Designing an antibody Fv against ribosomal protein L19

The surface that the binder covered on ribosomal protein L19 from Ulvophyceae comprised a strand near the C-terminus, its flanking loops, parts of other strands, and a stretch of helix and loop near the N-terminus. It offered both hydrophobic side chains and exposed backbone.

Target sequence: MKLSQLVKSIESDFLKKDLPAFNVGNLVNVNVLIQESNKKRLQSYQGTITSQHKAGLNSTITVRRVSKGVGVDRIFPIHSPDIQSIEVVPSKK

Starting Fv: VH: EVQLVESGGGLVQPGGSLRLSCAASGFTISGYVMHWVRQATGKGLEWVSGIYRFDFTQYPDSVKGRFTISRENAKNSLYLQMNSLRAGDTAVYYCARNLGPALYPENGMAVWGQGTTVTVSS VL: DIQMTQSPSTLSASVGDRVTITCRASQSIEWKLAWYQQKPGKAPKLLIYKASSLHSGVPSRFSGSGSGTEFTLTISSLQPDDFATYYCKQHSGPPTFGQGTKVEIK

A model of the two together, with the target as the first chain:
Amino acid sequence: MKLSQLVKSIESDFLKKDLPAFNVGNLVNVNVLIQESNKKRLQSYQGTITSQHKAGLNSTITVRRVSKGVGVDRIFPIHSPDIQSIEVVPSKK
Amino acid sequence: EVQLVESGGGLVQPGGSLRLSCAASGFTISGYVMHWVRQATGKGLEWVSGIYRFDFTQYPDSVKGRFTISRENAKNSLYLQMNSLRAGDTAVYYCARNLGPALYPENGMAVWGQGTTVTVSS
Amino acid sequence: DIQMTQSPSTLSASVGDRVTITCRASQSIEWKLAWYQQKPGKAPKLLIYKASSLHSGVPSRFSGSGSGTEFTLTISSLQPDDFATYYCKQHSGPPTFGQGTKVEIK
Repeated sequence: MKLSQLVKSIESDFLKKDLPAFNVGNLVNVNVLIQESNKKRLQSYQGTITSQHKAGLNSTITVRRVSKGVGVDRIFPIHSPDIQSIEVVPSKK
Repeated sequence: EVQLVESGGGLVQPGGSLRLSCAASGFTISGYVMHWVRQATGKGLEWVSGIYRFDFTQYPDSVKGRFTISRENAKNSLYLQMNSLRAGDTAVYYCARNLGPALYPENGMAVWGQGTTVTVSS
Repeated sequence: DIQMTQSPSTLSASVGDRVTITCRASQSIEWKLAWYQQKPGKAPKLLIYKASSLHSGVPSRFSGSGSGTEFTLTISSLQPDDFATYYCKQHSGPPTFGQGTKVEIK
């Protein structure tokens, strides 16, 4: 079995199982596991999804946060072991 | 049909050990956040462990160091190893699953077993 | 730990009454709250998640509201099936439940 066939098999399982339940334009919390010197801790990054890149296990979302008038983009590889969860923030109305 | 069935409860002396099992059917256990929640007779619900994406685990201080959550994906089963048991650990223990998959869990506990009873008594 | 305090602890009501149960968090939990119903001898049942989203199959007479530190569960017209104990639970930190509110027949 070639390595490329194994990689494709793993990617196929992801595409069926782990398709995100969110879209560009959604406000999301990305919950990231942060390693501090003595403990792991969850840190939430809230922003609006501006793009998605489908690349199997390398799939990413770009989340834009506006802080004090400055827009900052952060790219999250959604299958990274550092990403614990992504939650769509409820709309107020 | 999605189901959770707990087993392994029983009578145990203080300081003893017990391992609870939770068999999952209708879904793949590794794709979801799983929890153990207990309830003493006439009392409220108490969360006692969770297992998250990539087997990250959490515990409240009341059981930390004594209880260990784990899962065996080949058997589609969740476990709670309980050591150094105390009278205050006497309860019905429920296995529970979050509503959504682990990546977007929708953190309501939507699927529950019927519970297994642990009695810690001299 | 984030403490969740429910009020009242016990509530007597008649069929058809509007019932309101309050849950307070010791610190802001944003929207990260769920409500559960439990009948004697049964496992809990999810009613509401994300503070206000109705779980599939739950009757529309149930609703949730609130954010930050104060949340309410409302039953608009109490039915015989609704006599039970209700719990809130937060997931802003490691999960914690409120102590419960028992809704009894008046």

Residues were numbered sequentially along each chain. All structures and binding outcomes were computational predictions, not experimental measurements.

1. The first step was heavy-chain Arg53His + Tyr104Asn. Arg53, in CDR-H2, had hydrogen-bonded to the backbone of target Ile78 and Ile83 and contacted Gln84, while Tyr104, in CDR-H3, had rested on target Ala21 and Ile86. The variant scored below the starting design, which remained the baseline. His53 kept only the Gln84 contacts, Asn104 lay against target Pro20, and heavy-chain Pro101 reached target Asp18. Either the lost hydrogen bonds or the lost aromatic packing could have been responsible.

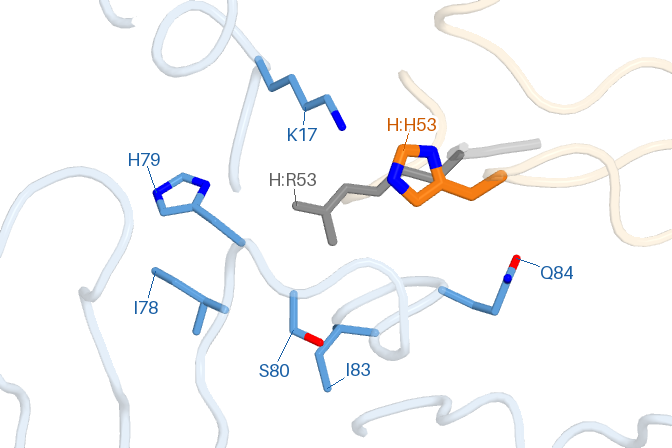
Heavy-chain Arg53His near target Ile78, Ile83 and Gln84, with the old side chain gray, the new one orange and the target blue. Only one of the repeated predictions is pictured each time, with dashes for its possible hydrogen bonds; the description keeps to bonds found in a majority of the models.

2. Heavy-chain Tyr52Thr + Phe56Asn replaced two CDR-H2 rings. Tyr52 had only grazed target Gln84, whereas Phe56 had leaned on target Leu33 and Gln84. The variant was predicted to bind far worse and was dropped. It could not be placed reliably on the target, but a small polar asparagine was plausibly a poor cover for leucine.

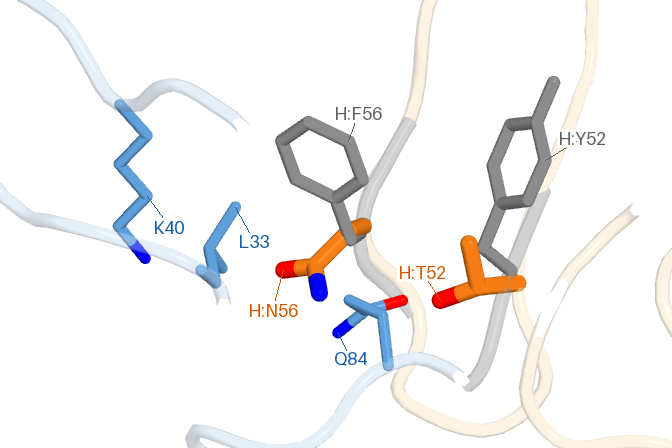
Heavy-chain Tyr52Thr + Phe56Asn, overlaid on the earlier pose, with target Leu33, Lys40 and Gln84.

3. Heavy-chain Leu103His altered a CDR-H3 residue that had nestled against target Ile86 and shared a backbone-to-backbone hydrogen bond with it. This replacement scored below the baseline and was not kept. Its binding position was uncertain, though the result suggested that a polar ring suited this site less well than leucine.

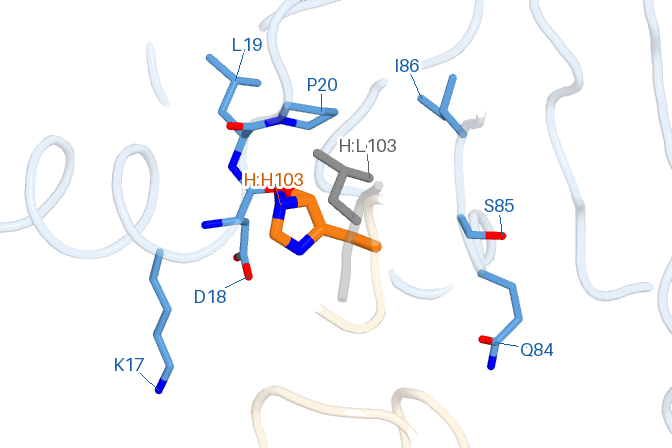
Heavy-chain Leu103His beside target Asp18, Leu19 and Ile86.

4. This step combined heavy-chain Leu103Val + light-chain Trp31Asn. The leucine had engaged target Ile86, and the CDR-L1 tryptophan had covered target Glu87, Val89 and Pro90. A much weaker binder was expected, so the baseline stood. No trustworthy complex emerged. Both replacements removed nonpolar surface, a likely cost that could not be divided between them.

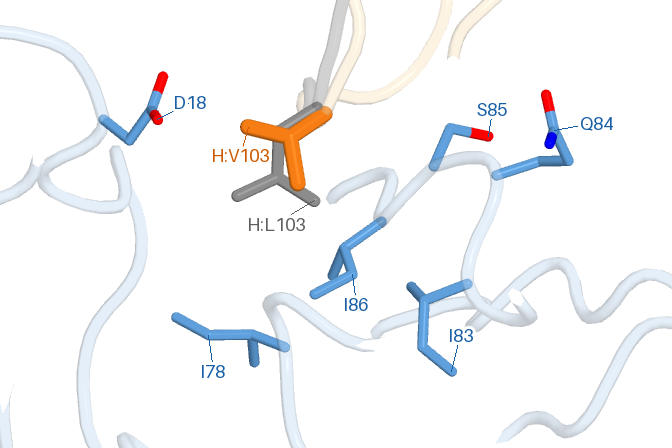
Heavy-chain Leu103Val, overlaid on the earlier pose, with target Ile78, Ile83 and Ile86.

5. Next came heavy-chain Asn98Val + Tyr104Phe, both in CDR-H3. Asn98 had made no lasting target contact, and Tyr104 had touched target Ala21 and Ile86. The pair was predicted to bind better and became the baseline. Val98 also stayed clear of the target, while Phe104 settled among target Phe14, Phe22 and Ile86. Losing the hydroxyl may have let the ring fit this hydrophobic patch, although Val98 could have helped by shaping the loop.

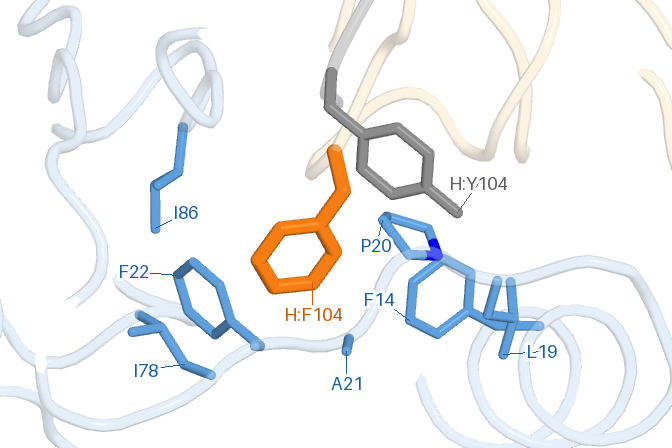
Heavy-chain Tyr104Phe among target Phe14, Ala21, Phe22 and Ile86.

6. Heavy-chain Pro105Thr + light-chain Ser52Arg changed a CDR-H3 proline that had rested on target Ser85 and a CDR-L2 serine that had brushed target Lys93. The variant scored about level with the baseline and was not adopted. Arg52 hydrogen-bonded to the backbone of target Ser91, but Thr105 only skimmed target Ser85 to Glu87, and heavy-chain Phe104 lost target Ile86. Gain and loss may have cancelled.

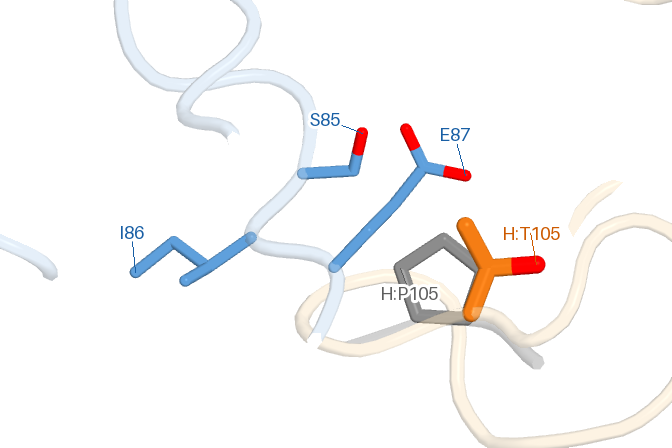
Heavy-chain Pro105Thr alongside target Ser85, Ile86 and Glu87.

7. Heavy-chain Phe104Tyr returned the hydroxyl to the ring that had contacted target Phe14, Phe22 and Ile86. Predicted binding was far worse, and phenylalanine stayed. The new contacts could not be established, but the comparison isolated this position: with heavy-chain Val98 present, phenylalanine was preferred. A hydroxyl at the ring's tip was perhaps hard to accommodate among nonpolar neighbours.

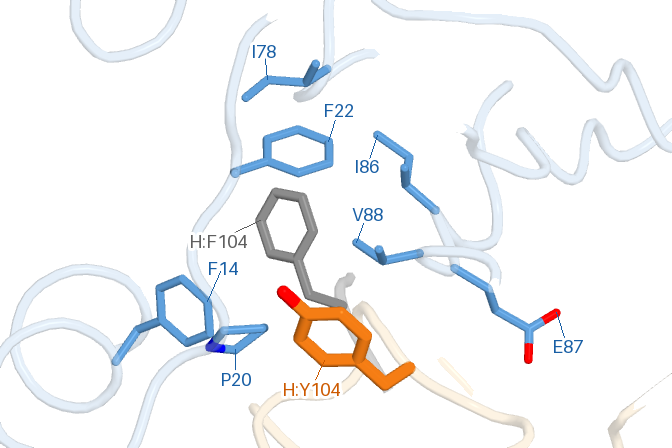
Heavy-chain Phe104Tyr, overlaid on the earlier pose, with target Phe14, Phe22 and Ile86.

8. In heavy-chain Leu103Asn + Asn107Asp, the outgoing CDR-H3 leucine had engaged target Ile86 and the outgoing asparagine had hydrogen-bonded to target Glu87. The design scored far below the baseline and was set aside. Asn103 kept the backbone bond to Ile86 but packed against target Asp18 instead, and Asp107 had no stable partner. Lost hydrophobic contact and repulsion between Asp107 and Glu87 were both plausible causes.

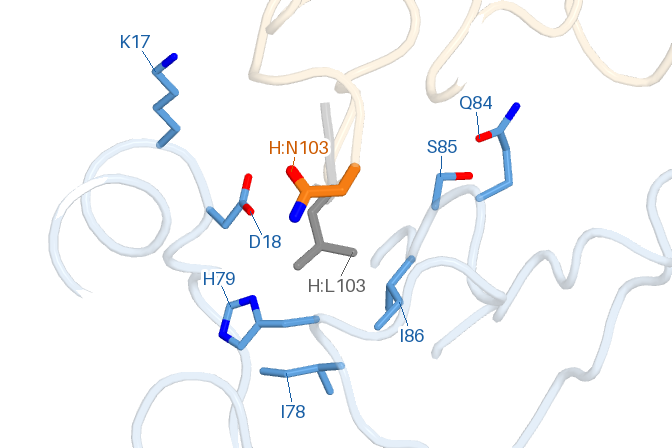
Heavy-chain Leu103Asn near target Asp18, Ile78 and Ile86.

9. Heavy-chain Ala102Val + light-chain Lys32Pro involved two marginal contacts: the CDR-H3 alanine with target Gln84 and Ser85, and the CDR-L1 lysine with target Asn29 and Glu87. The variant was expected to be a much weaker binder and was discarded. It had no dependable placement, and such faint contacts did not explain the loss. Proline may have distorted the loop carrying light-chain Trp31, or valine may have crowded the target strand.

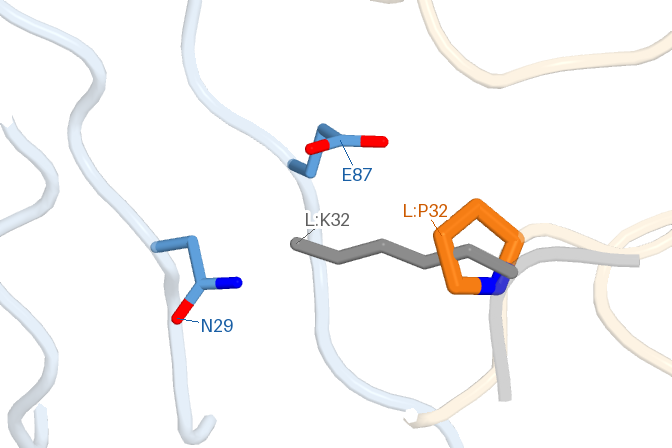
Light-chain Lys32Pro, overlaid on the earlier pose, with target Asn29 and Glu87.

10. Heavy-chain Arg53His + Leu103Tyr followed. Arg53 had bonded to target Gln84 and the Ile83 backbone, and Leu103 had engaged target Ile86. The pair scored far below the baseline, which was retained. His53 touched target Lys16 and Gln84 without hydrogen bonds. Tyr103 kept its backbone bond, added a bond to the target Ile78 backbone, and contacted target Lys16, Leu19, Ile78, Ile83 and Ile86. These extra contacts may have been outweighed by the loss of arginine or by strain from the bulkier ring.

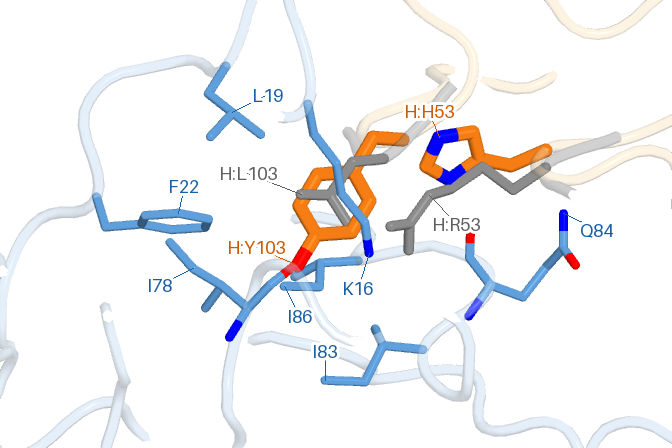
Heavy-chain Arg53His + Leu103Tyr with target Lys16, Ile78, Gln84 and Ile86.

11. This step made heavy-chain Thr28His + light-chain Lys32His. The CDR-H1 threonine had brushed target Ser9 and Asp13, and the lysine had grazed target Asn29 and Glu87. The variant was predicted to bind worse and was not carried forward. His28 held no persistent contact, while His32 hydrogen-bonded to target Glu87. The contacts gave no clear reason for the decline.

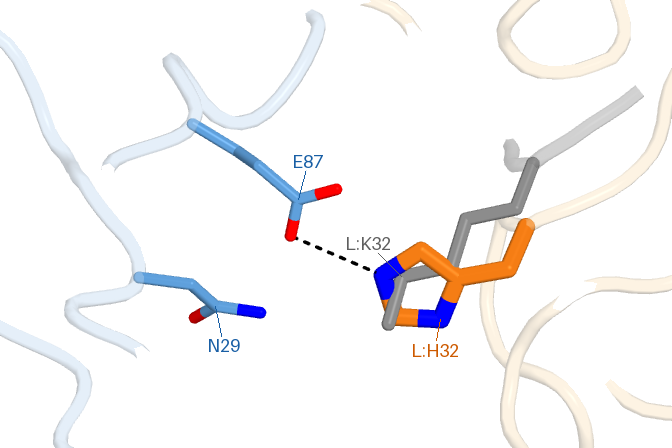
Light-chain Lys32His beside target Asn29 and Glu87.

12. Heavy-chain Tyr52Gly + Pro101Ala replaced the tyrosine at the fringe of target Gln84 and a CDR-H3 proline that had rested on target Phe14. The design scored above the baseline and took its place. Gly52 still grazed Gln84, Ala101 had no regular contact, and heavy-chain Phe56 traded target Lys40 for Leu42. The benefit may have been indirect, with extra room or flexibility letting the loops settle. The dispensability of Tyr52 here also pointed tentatively to Phe56Asn as the main cost in step 2.

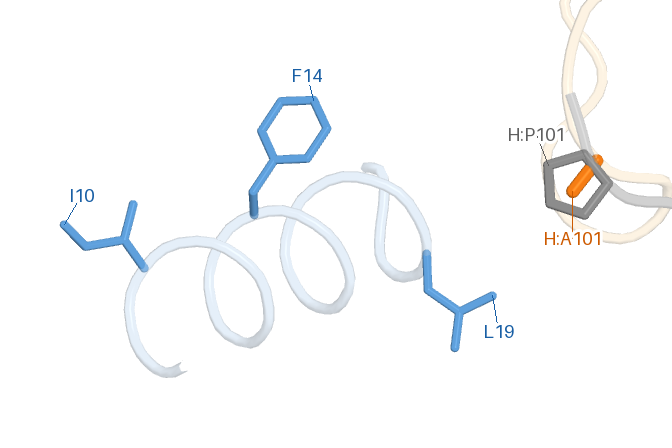
Heavy-chain Pro101Ala near target Ile10, Phe14 and Leu19.

13. Next was heavy-chain Arg53Tyr + light-chain Glu30Thr. The arginine had bonded to target Gln84 and the Ile83 backbone, and the CDR-L1 glutamate had scarcely reached target Gln46. A weaker binder was expected, leaving the baseline unchanged. Tyr53 bonded instead to the target Ile78 backbone while still lying against Gln84, Thr30 made no firm contact, and light-chain Lys32 gained a salt bridge to target Glu87. A rigid ring probably could not reproduce arginine's bonding, though the two replacements were not tested apart.

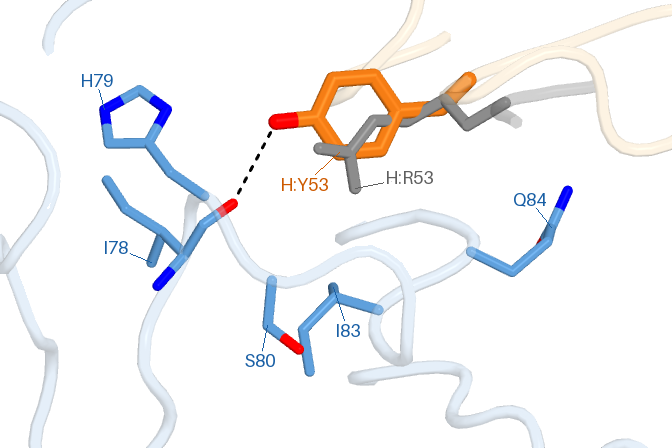
Heavy-chain Arg53Tyr with target Ile78, Ile83 and Gln84.

14. Heavy-chain Phe104Ser replaced a ring that by then lay against target Leu19, Pro20, Ala21, Phe22 and Ile86. It was predicted to bind better and became the baseline. Ser104 hydrogen-bonded to the backbone of target Leu19 and Ala21 and still touched Ala21 and Phe22. Heavy-chain Thr28 reached target Lys17, and heavy-chain Arg53 gained a salt bridge to target Asp18 and a bond to the Ile78 backbone. Unlike tyrosine, serine held its hydroxyl near the main chain, which probably let the target loop approach closely.

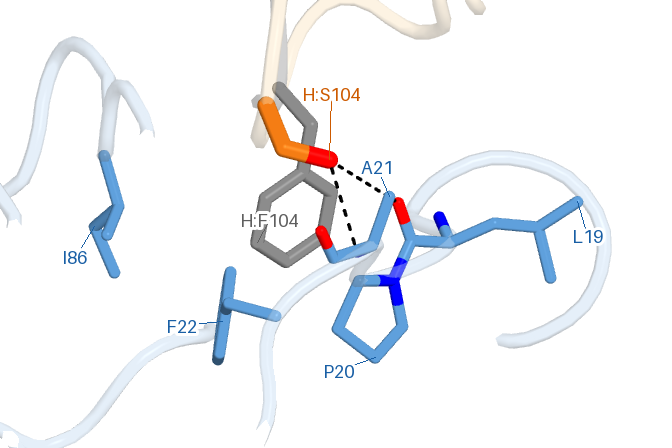
Heavy-chain Phe104Ser beside target Leu19, Pro20, Ala21 and Phe22.

15. Heavy-chain Ser104Ile + light-chain Trp31Ile replaced the serine bonded to target Leu19 and Ala21 and the tryptophan covering target Glu87, Val89 and Pro90. The variant scored far below the baseline and was dropped. Its arrangement on the target was unresolved. Isoleucine offered neither a hydroxyl nor a broad flat face, and either loss could have mattered.

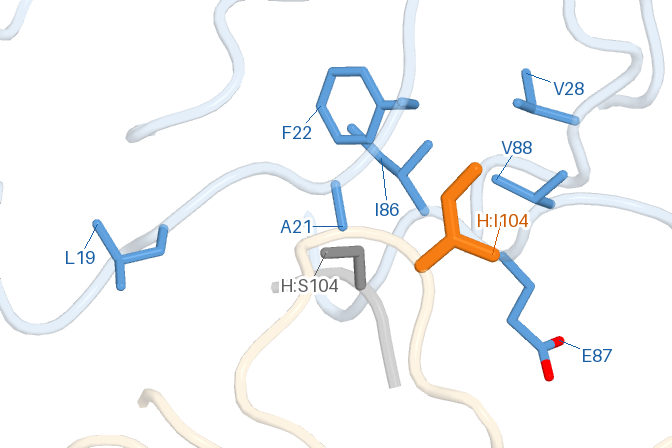
Heavy-chain Ser104Ile, overlaid on the earlier pose, with target Leu19, Ala21, Phe22 and Ile86.

The best design came from step 14 and differed from the start by heavy-chain Tyr52Gly + Asn98Val + Pro101Ala + Tyr104Ser. It was predicted to bind far better than the starting Fv, with a confidently modelled interface.

Final Fv: VH: EVQLVESGGGLVQPGGSLRLSCAASGFTISGYVMHWVRQATGKGLEWVSGIGRFDFTQYPDSVKGRFTISRENAKNSLYLQMNSLRAGDTAVYYCARVLGAALSPENGMAVWGQGTTVTVSS VL: DIQMTQSPSTLSASVGDRVTITCRASQSIEWKLAWYQQKPGKAPKLLIYKASSLHSGVPSRFSGSGSGTEFTLTISSLQPDDFATYYCKQHSGPPTFGQGTKVEIK

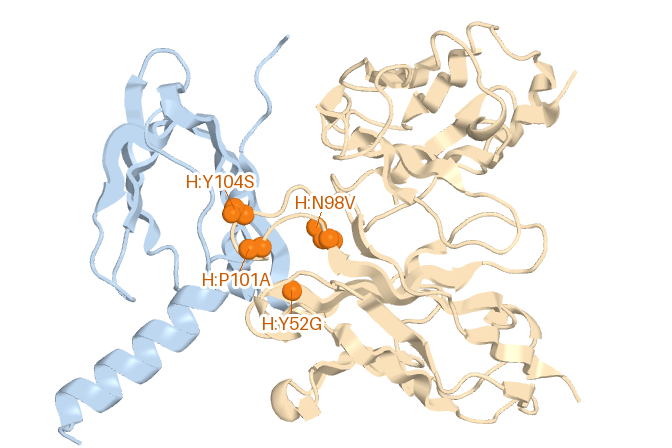
The whole final complex, with the target pale blue, the binder pale orange and the side chains that differed from the start as orange spheres.

The predictions favored a binder that paired with exposed target backbone and covered the nearby nonpolar surface. At the centre, heavy-chain 103 was best as leucine, bonded through its backbone to target Ile86. Heavy-chain 104 was best as a small hydrogen-bonding serine, with phenylalanine preferred to tyrosine. Heavy-chain Arg53 supplied a long, positive hydrogen-bond donor for target Asp18 and the backbone of Ile78, Ser80 and Ile83.

Around them, the favored model placed aromatic faces: heavy-chain Phe54 on target Phe14 and Pro81, heavy-chain Phe56 on target Leu33 and Leu42, and light-chain Trp31 on target Val89 and Pro90. Heavy-chain Asn107 and light-chain His91 bonded to target Glu87, and light-chain Lys50 to the target Val88 backbone. Of these, Phe54, His91 and Lys50 were never varied.

The predictions argued against replacing heavy-chain Leu103. On the weaker evidence of paired replacements, they also disfavored losing heavy-chain Arg53, heavy-chain Phe56 or light-chain Trp31, placing an acid at heavy-chain 107, and putting proline at light-chain 32.